The target is a polymerase beta nucleotidyltransferase domain-containing protein from Bacteroidota.

Target sequence: MISQIRDHSEEIKMICKDHFVSKLFLFGSAVNGVFKPESDLDFAVLFSEKLTPLEHGEAFFSLQNALEKLFGRKVDLISYRVVKNPIFKEELDKTKITLYAA

Starting nanobody, numbered sequentially along the chain: EVQLLESGGGEVQPGGSLRLSCAASGFTFAIYEMSWYRQAPGKQREWVSTIITPKYTFYAESVKGRFTISRDNAKNTLYLQMSSLRAEDTAVYYCARSTSGDDDGFDEDDLVWGQGTLVTVKP

The two are predicted to dock like this:
Amino acid sequence: MISQIRDHSEEIKMICKDHFVSKLFLFGSAVNGVFKPESDLDFAVLFSEKLTPLEHGEAFFSLQNALEKLFGRKVDLISYRVVKNPIFKEELDKTKITLYAA
Amino acid sequence: EVQLLESGGGEVQPGGSLRLSCAASGFTFAIYEMSWYRQAPGKQREWVSTIITPKYTFYAESVKGRFTISRDNAKNTLYLQMSSLRAEDTAVYYCARSTSGDDDGFDEDDLVWGQGTLVTVKP
Repeated sequence: MISQIRDHSEEIKMICKDHFVSKLFLFGSAVNGVFKPESDLDFAVLFSEKLTPLEHGEAFFSLQNALEKLFGRKVDLISYRVVKNPIFKEELDKTKITLYAA
Repeated sequence: EVQLLESGGGEVQPGGSLRLSCAASGFTFAIYEMSWYRQAPGKQREWVSTIITPKYTFYAESVKGRFTISRDNAKNTLYLQMSSLRAEDTAVYYCARSTSGDDDGFDEDDLVWGQGTLVTVKP
């Protein structure tokens, strides 16, 4: 599962560049749990500070679609900047791995 | 403009159920973590529940096992299914959207709130 992600490192890099991504993280079952053929991939994204609200929304959905196309499965995407719940933020920060950094 | 509009409140007997809805507009709903808060008469507003994605939901201890938060991103709607209601659940329930932090530069406002919907659990 992580090795499948590593096999696509160059595509991930190009996708992230095309979508104003500052950092992209993998988390959830793909990192720390039971990953099944039907499991969703969980990514957290940190976008550039330069995005307007409209650009943020467009980049979010376009990035989600690009990752789904690349991996052939459903992707749950979250925007890291808007995560405020302290329980989730702690779990995310403990388990996330960095796939891309600008 | 950002709007959050709660509905579904009303009077219910103890042990009863209600489903609250929050219709969102004016922003990209799917991006934001969404929460329910409540305020009982004479008390401070308290956190009830938060949803980030359907996999990541969190609840105040007082409502665990009785309330279920959910969202429909296609309909821009947040839900709270309440069951096994008790007198202490009587409150105005508020939908809230998270704010972005300073480090992303696009929204630095406090939490965005709806107008609230009243839930009354009668004796």

All structures and binding outcomes described here are computed predictions rather than measurements.

## Mutant 1: F58K

Computationally, the binder carrying F58K binds less well than the starting design, our first baseline. Phe58, in the binder's CDR2, lies against target Asn85, Ile87 and Phe88, where a loop runs into a helix. With lysine there, the complex cannot be placed with confidence, so there are no new contacts to read. A flexible, charged side chain is probably a poor substitute for a ring on this largely hydrophobic patch.

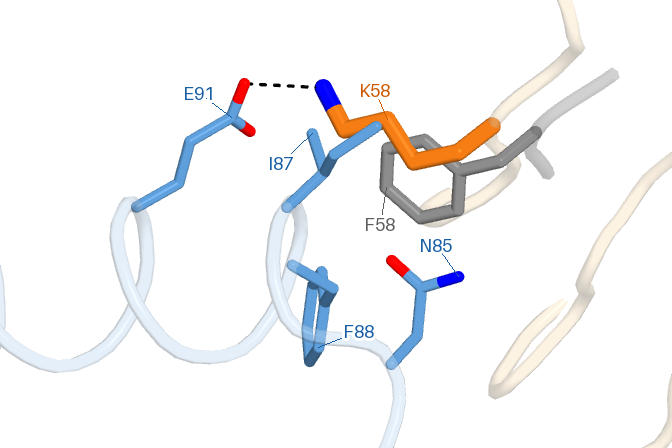
F58K beside target Asn85, Ile87, Phe88 and Glu91, with the old side chain in gray, the new one in orange and target residues in blue. Each close-up shows one of several predicted models, with close polar atoms joined by dashes; a bond that most other predictions lack is treated as absent in the text.

## Mutant 2: F58L

For F58L, the prediction is weaker binding than the baseline. Leucine keeps the position hydrophobic, yet no reliable binding geometry emerges. Hydrophobicity alone seems insufficient: a branched aliphatic group lacks the broad, flat face that phenylalanine offers to target Ile87 and Phe88.

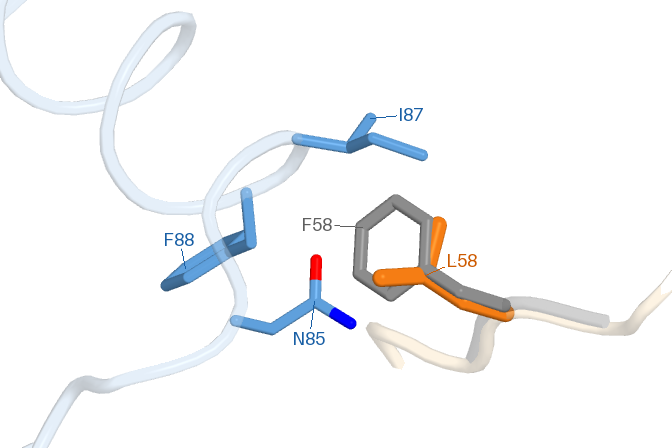
F58L with target Asn85, Ile87 and Phe88.

## Mutant 3: F58S

As a result of F58S, predicted affinity for the target falls. Serine is small and polar, and could hardly cover the stretch of target from Asn85 to Phe88 as the ring does. The mutant's placement is uncertain, so lost packing is an inference. The baseline keeps Phe58.

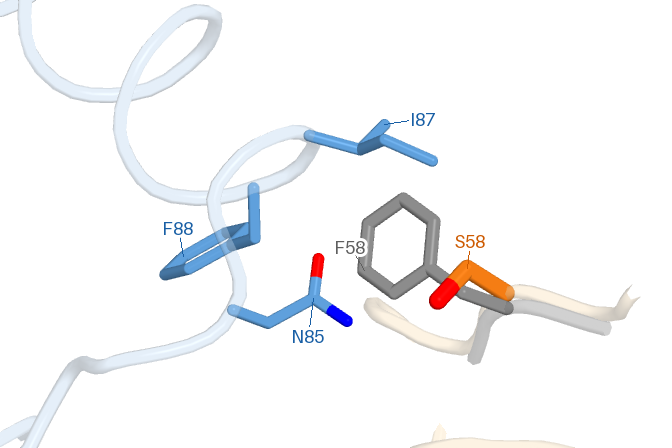
F58S next to Asn85, Ile87 and Phe88 of the target.

## Mutant 4: F106N

The binder carrying F106N is computed to bind about as well as the baseline. Phe106, in its CDR3, only grazes target Arg81, and asparagine finds no lasting partner. The ring apparently contributes little in this design, and the change is set aside.

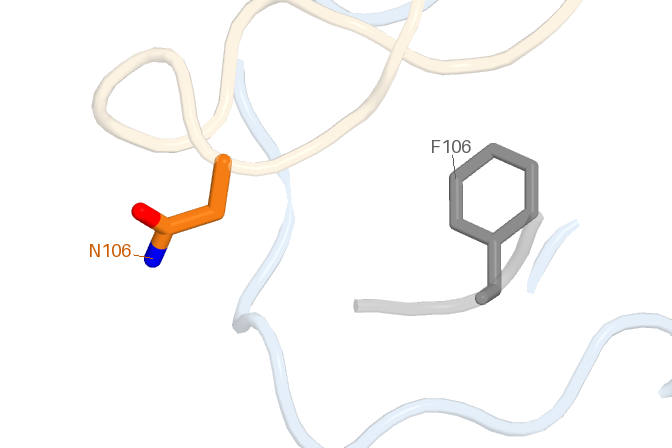
F106N, with the old binder superposed on the new pose and no target residue near enough to draw.

## Mutant 5: Y56R

For Y56R, the predicted call is no real difference. Binder Tyr56, in CDR2, rests on target Phe27 and Phe88. Arginine keeps both contacts, as its long chain and flat guanidinium group allow, and adds salt bridges to target Asp42 and Asp76. Elsewhere, binder Lys55 pairs with target Asp40, and binder Ser98 meets target Lys84.

These extra contacts bring no clear benefit, perhaps because stripping water from the charges costs about as much as pairing them returns. Tyr56 stays in the baseline.

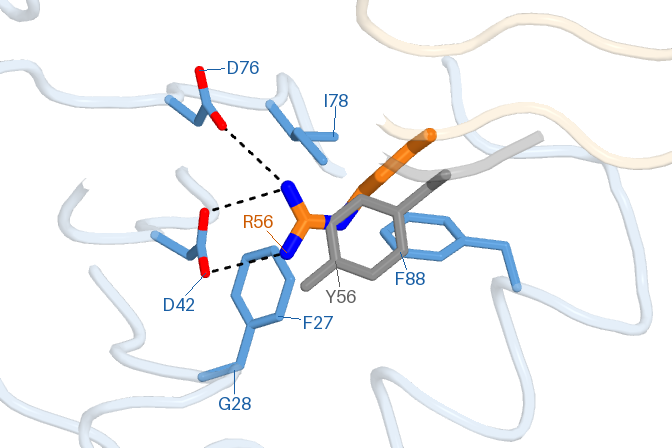
Y56R among target Phe27, Asp42, Asp76, Ile78 and Phe88.

## Mutant 6: D104T

With D104T, modelled affinity is neither gained nor lost. Neither aspartate nor threonine at this CDR3 position holds a persistent contact with the target, so removing the charge presumably breaks nothing important. The change is not carried forward.

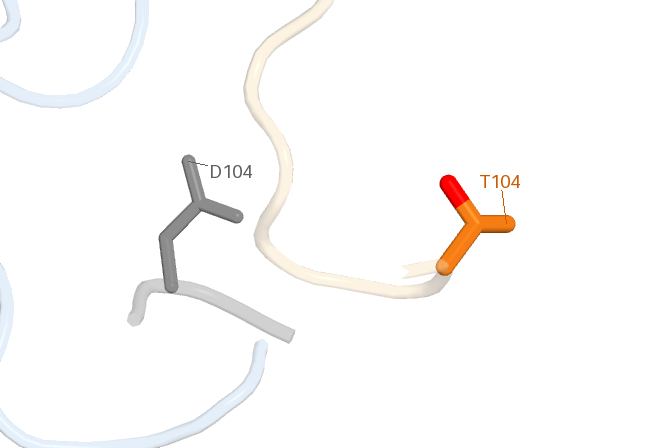
D104T, with the old binder overlaid on the new pose and no target residue within drawing range.

## Mutant 7: E33H

Computationally, the E33H binder compares unfavorably with the baseline. Glu33, in the binder's CDR1, lies along the target loop of Val83, Lys84 and Asn85 and hydrogen-bonds to the backbone of the last two. A carboxylate is well suited to accepting bonds from neighboring backbone NH groups. Histidine yields no dependable structure of the complex, and its ring probably cannot reproduce that geometry.

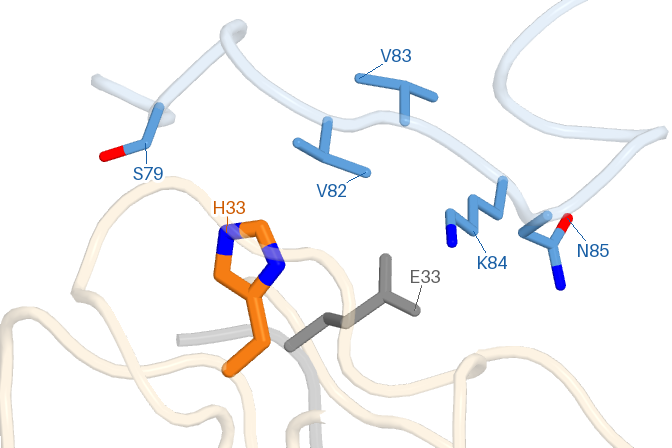
E33H with target Ser79, Val82, Val83, Lys84 and Asn85.

## Mutant 8: Y56F

Y56F comes out level with the baseline in predicted binding. Phenylalanine still sits against target Phe27 and Phe88, and also touches target Asp42. The tyrosine hydroxyl therefore looks dispensable. Taken with the arginine mutant, this suggests that the position mainly needs a sizeable, flat group against the two target rings. The baseline is unchanged.

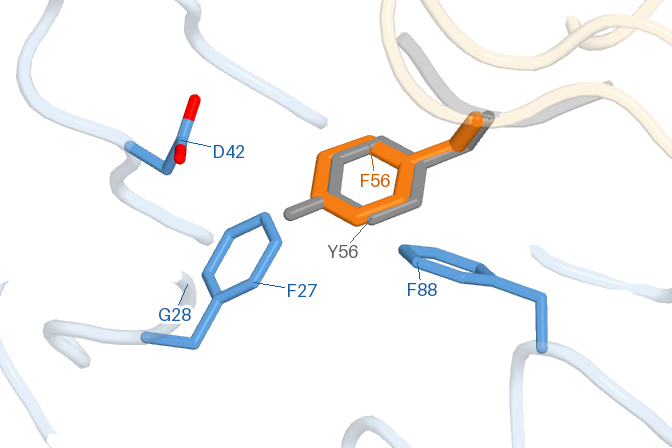
Y56F beside target Phe27, Gly28, Asp42 and Phe88.

## Mutant 9: E33L

As a result of E33L, a great deal of predicted affinity is lost. Leucine's side chain cannot make glutamate's hydrogen bonds to the backbone of target Lys84 and Asn85, and the binder no longer settles into a well-defined position. Covering backbone polar groups without giving them a partner is costly, which may be why leucine does even worse than the polar histidine. The binder keeps Glu33.

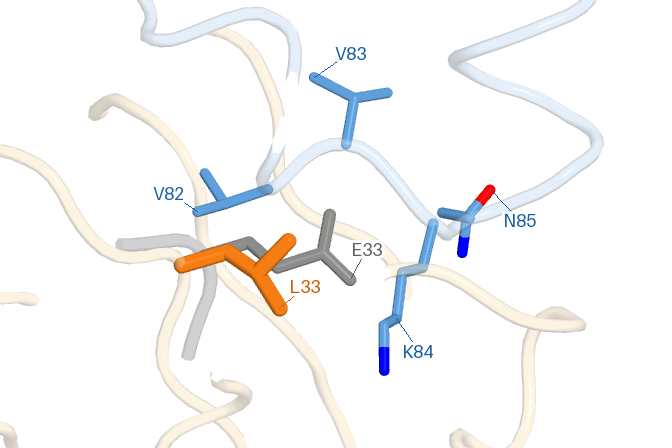
E33L alongside target Val82, Val83, Lys84 and Asn85.

## Mutant 10: A30Y

The binder carrying A30Y is predicted to bind more weakly than the baseline. Ala30, in its CDR1, touches Phe61 on a target helix. An aromatic neighbor might seem to invite another ring, but the tyrosine mutant has no trustworthy docked arrangement. There may be too little room, although a single substitution cannot establish that. Alanine stays.

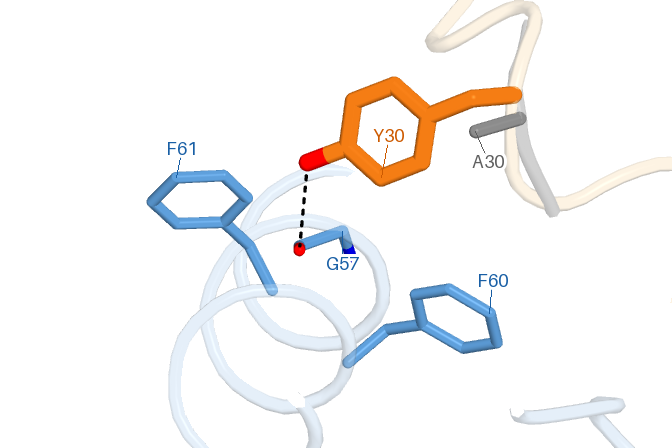
A30Y near target Gly57, Phe60 and Phe61.

## Mutant 11: P54S

For P54S, the computed verdict is no appreciable difference. Neither proline nor serine at this CDR2 position engages the target consistently. Replacing proline usually loosens a loop, but any such effect does not show in the outcome, and the change is left behind.

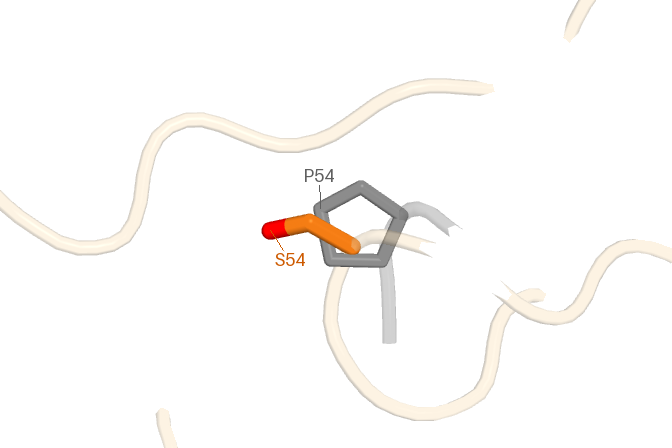
P54S, with no target residue close enough to be shown.

## Mutant 12: I31T

I31T costs the binder predicted affinity. Its Ile31, in CDR1, nestles against target His56, Phe60 and Val82. Threonine keeps the beta branch but is shorter and brings a hydroxyl into mostly nonpolar surroundings. The resulting complex is too uncertain to inspect, but poorer hydrophobic packing is the likely cause. Isoleucine is retained.

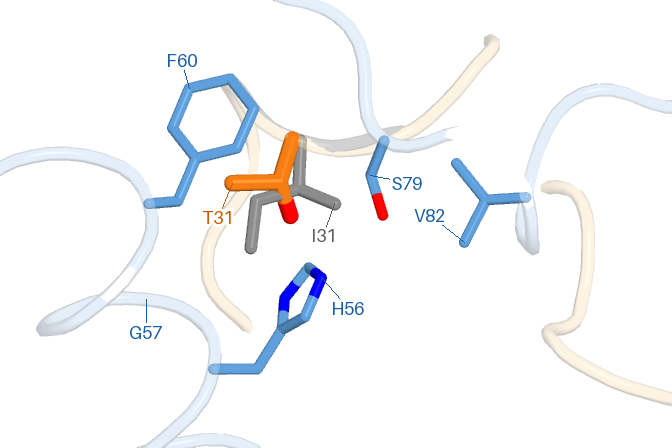
I31T among target His56, Gly57, Phe60, Ser79 and Val82.

## Mutant 13: F58W

Computationally, the binder with F58W binds less favorably than the baseline. Phenylalanine's contacts with target Asn85, Ile87 and Phe88 give way to a poorly determined complex. Being aromatic is evidently not enough. Since lysine, leucine and serine also lose ground, the site may prefer a single six-membered ring, with the fused indole too wide to fit.

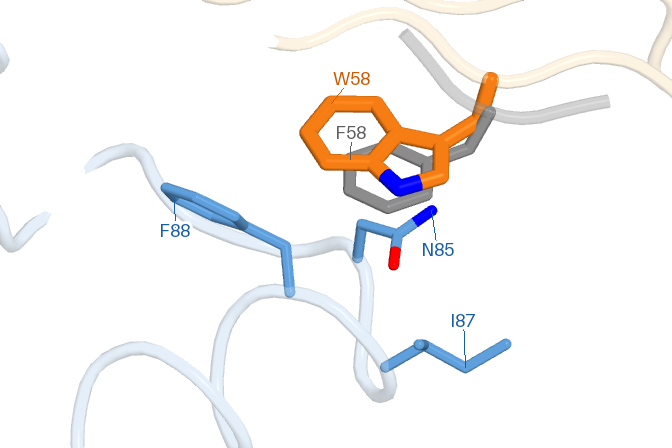
F58W against target Asn85, Ile87 and Phe88.

## Mutant 14: L111Y

For L111Y, the prediction is better binding, and this mutant becomes the baseline. Leu111, near the end of the binder's CDR3, has no stable contact with the target, whereas tyrosine just reaches target Lys84 and Asn85.

The interface also shifts elsewhere. Binder Trp47 now meets target Ile87, binder Thr50 hydrogen-bonds to target Asn85, and binder Tyr56 touches target Ile78. Meanwhile, binder Ile31 and Phe58 lose touch with target Val82 and Asn85, respectively. The tyrosine's own contacts look too light to explain the gain, which may come partly from a small reseating of the binder.

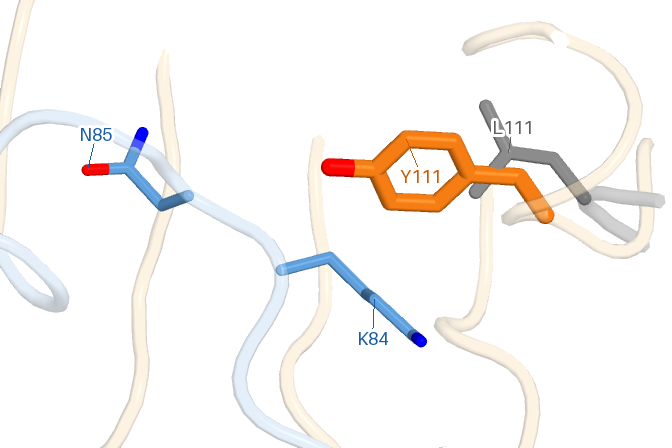
L111Y with target Lys84 and Asn85.

## Mutant 15: F58Y

As a result of F58Y, predicted affinity rises, and the change joins L111Y in the baseline. Tyrosine covers target Ile87 and Phe88 just as phenylalanine does, and the only other difference is that binder Glu33 no longer leans on target Val83.

These contacts do not explain the improvement. Tyrosine does preserve the six-membered ring on its original stem, unlike the other replacements here, and its hydroxyl may suit a partly exposed edge. Those other replacements were made without L111Y, however, so the comparison is imperfect.

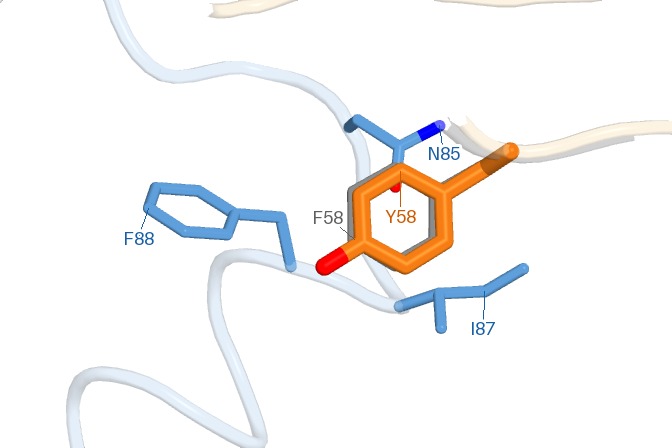
F58Y beside target Asn85, Ile87 and Phe88.

## Mutant 16: S100Q

The binder carrying S100Q is computed to bind better than the baseline, and the change is kept. Ser100, in its CDR3, only brushes target Arg81 and Val82. Glutamine extends to lie against target Lys50, His56 and Arg81, and hydrogen-bonds to the backbone of target Leu51.

Its neighbors engage as well. The backbone of binder Gly101 hydrogen-bonds to target Arg81, including its main chain, and binder Asp102 forms a salt bridge with target Lys50, although the bond from binder Thr50 to target Asn85 is lost. A plausible reading is that glutamine spans a gap that serine cannot, anchoring this part of CDR3 on the target.

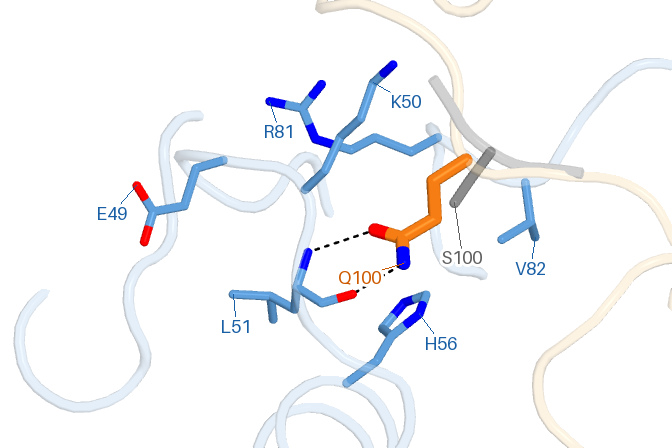
S100Q among target Glu49, Lys50, Leu51, His56, Arg81 and Val82.

## Mutant 17: I31L

For I31L, the predicted result is a tie with the baseline, so isoleucine stays. Leucine fits against the same target residues, His56 and Phe60. Binder Trp47 gains contact with target Ile87, and binder Thr50 and Gln100 gain hydrogen bonds to target Asn85 and His56, respectively, without a net benefit. Set beside the threonine mutant, this suggests that nonpolar bulk matters more here than where the side chain branches.

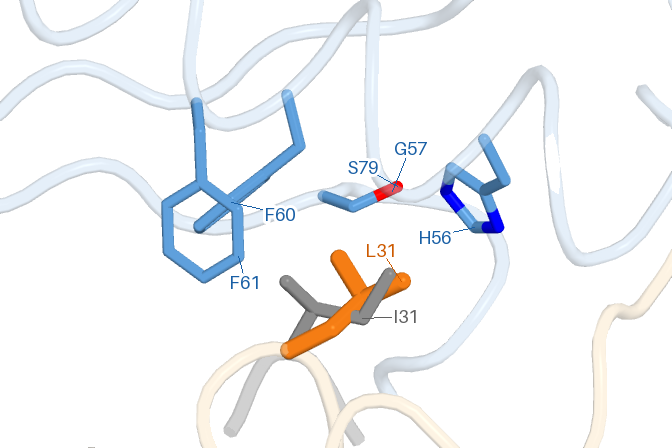
I31L with target His56, Gly57, Phe60, Phe61 and Ser79.

## The resulting design

The best design overall combines L111Y, F58Y and S100Q. Its predicted binding is far better than that of the start, and its interface is modelled with confidence.

Final sequence: EVQLLESGGGEVQPGGSLRLSCAASGFTFAIYEMSWYRQAPGKQREWVSTIITPKYTYYAESVKGRFTISRDNAKNTLYLQMSSLRAEDTAVYYCARSTQGDDDGFDEDDYVWGQGTLVTVKP

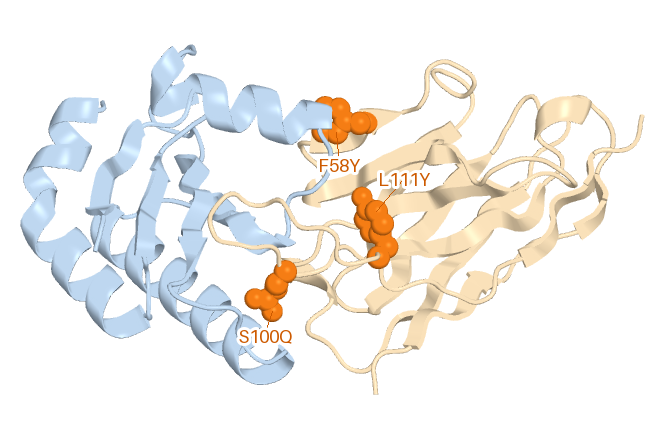
The whole final complex, with the target in pale blue, the binder in pale orange and the side chains that differ from the start as orange spheres.

## What this target wants from a binder

The predictions favor a binder that covers two hydrophobic patches and hydrogen-bonds to the loop backbone between them. On the patch formed by target Phe27, Ile78, Ile87 and Phe88, binder position 58 is the demanding one: tyrosine does best, followed by phenylalanine. Binder Ile52 shares this patch, as does position 56, which accepts tyrosine, phenylalanine or arginine. On the target helix bearing His56, Phe60 and Phe61, the preference is for isoleucine or leucine at binder position 31, and for alanine over tyrosine at 30.

For the polar contacts, the predictions favor glutamate at binder position 33, bonded to the backbone of target Lys84 and Asn85, and glutamine at 100, reaching the backbone of target Leu51. Tyrosine is preferred at binder position 111, where it ends up against target Lys84. In the final model, binder Asp102, Asp103 and Asp107 pair with target Lys50, Arg81 and Lys84, respectively, though no mutant tests those bridges individually.

In the binder, the predictions argue against lysine, leucine, serine or tryptophan at 58, threonine at 31, tyrosine at 30, and histidine or especially leucine at 33. The changes tried at 54, 104 and 106 make little difference, though the last two positions do contact target Lys89 in the final model. Extra salt bridges from position 56 bring no predicted gain either, so close-fitting nonpolar side chains and satisfied backbone hydrogen bonds look like the better guides.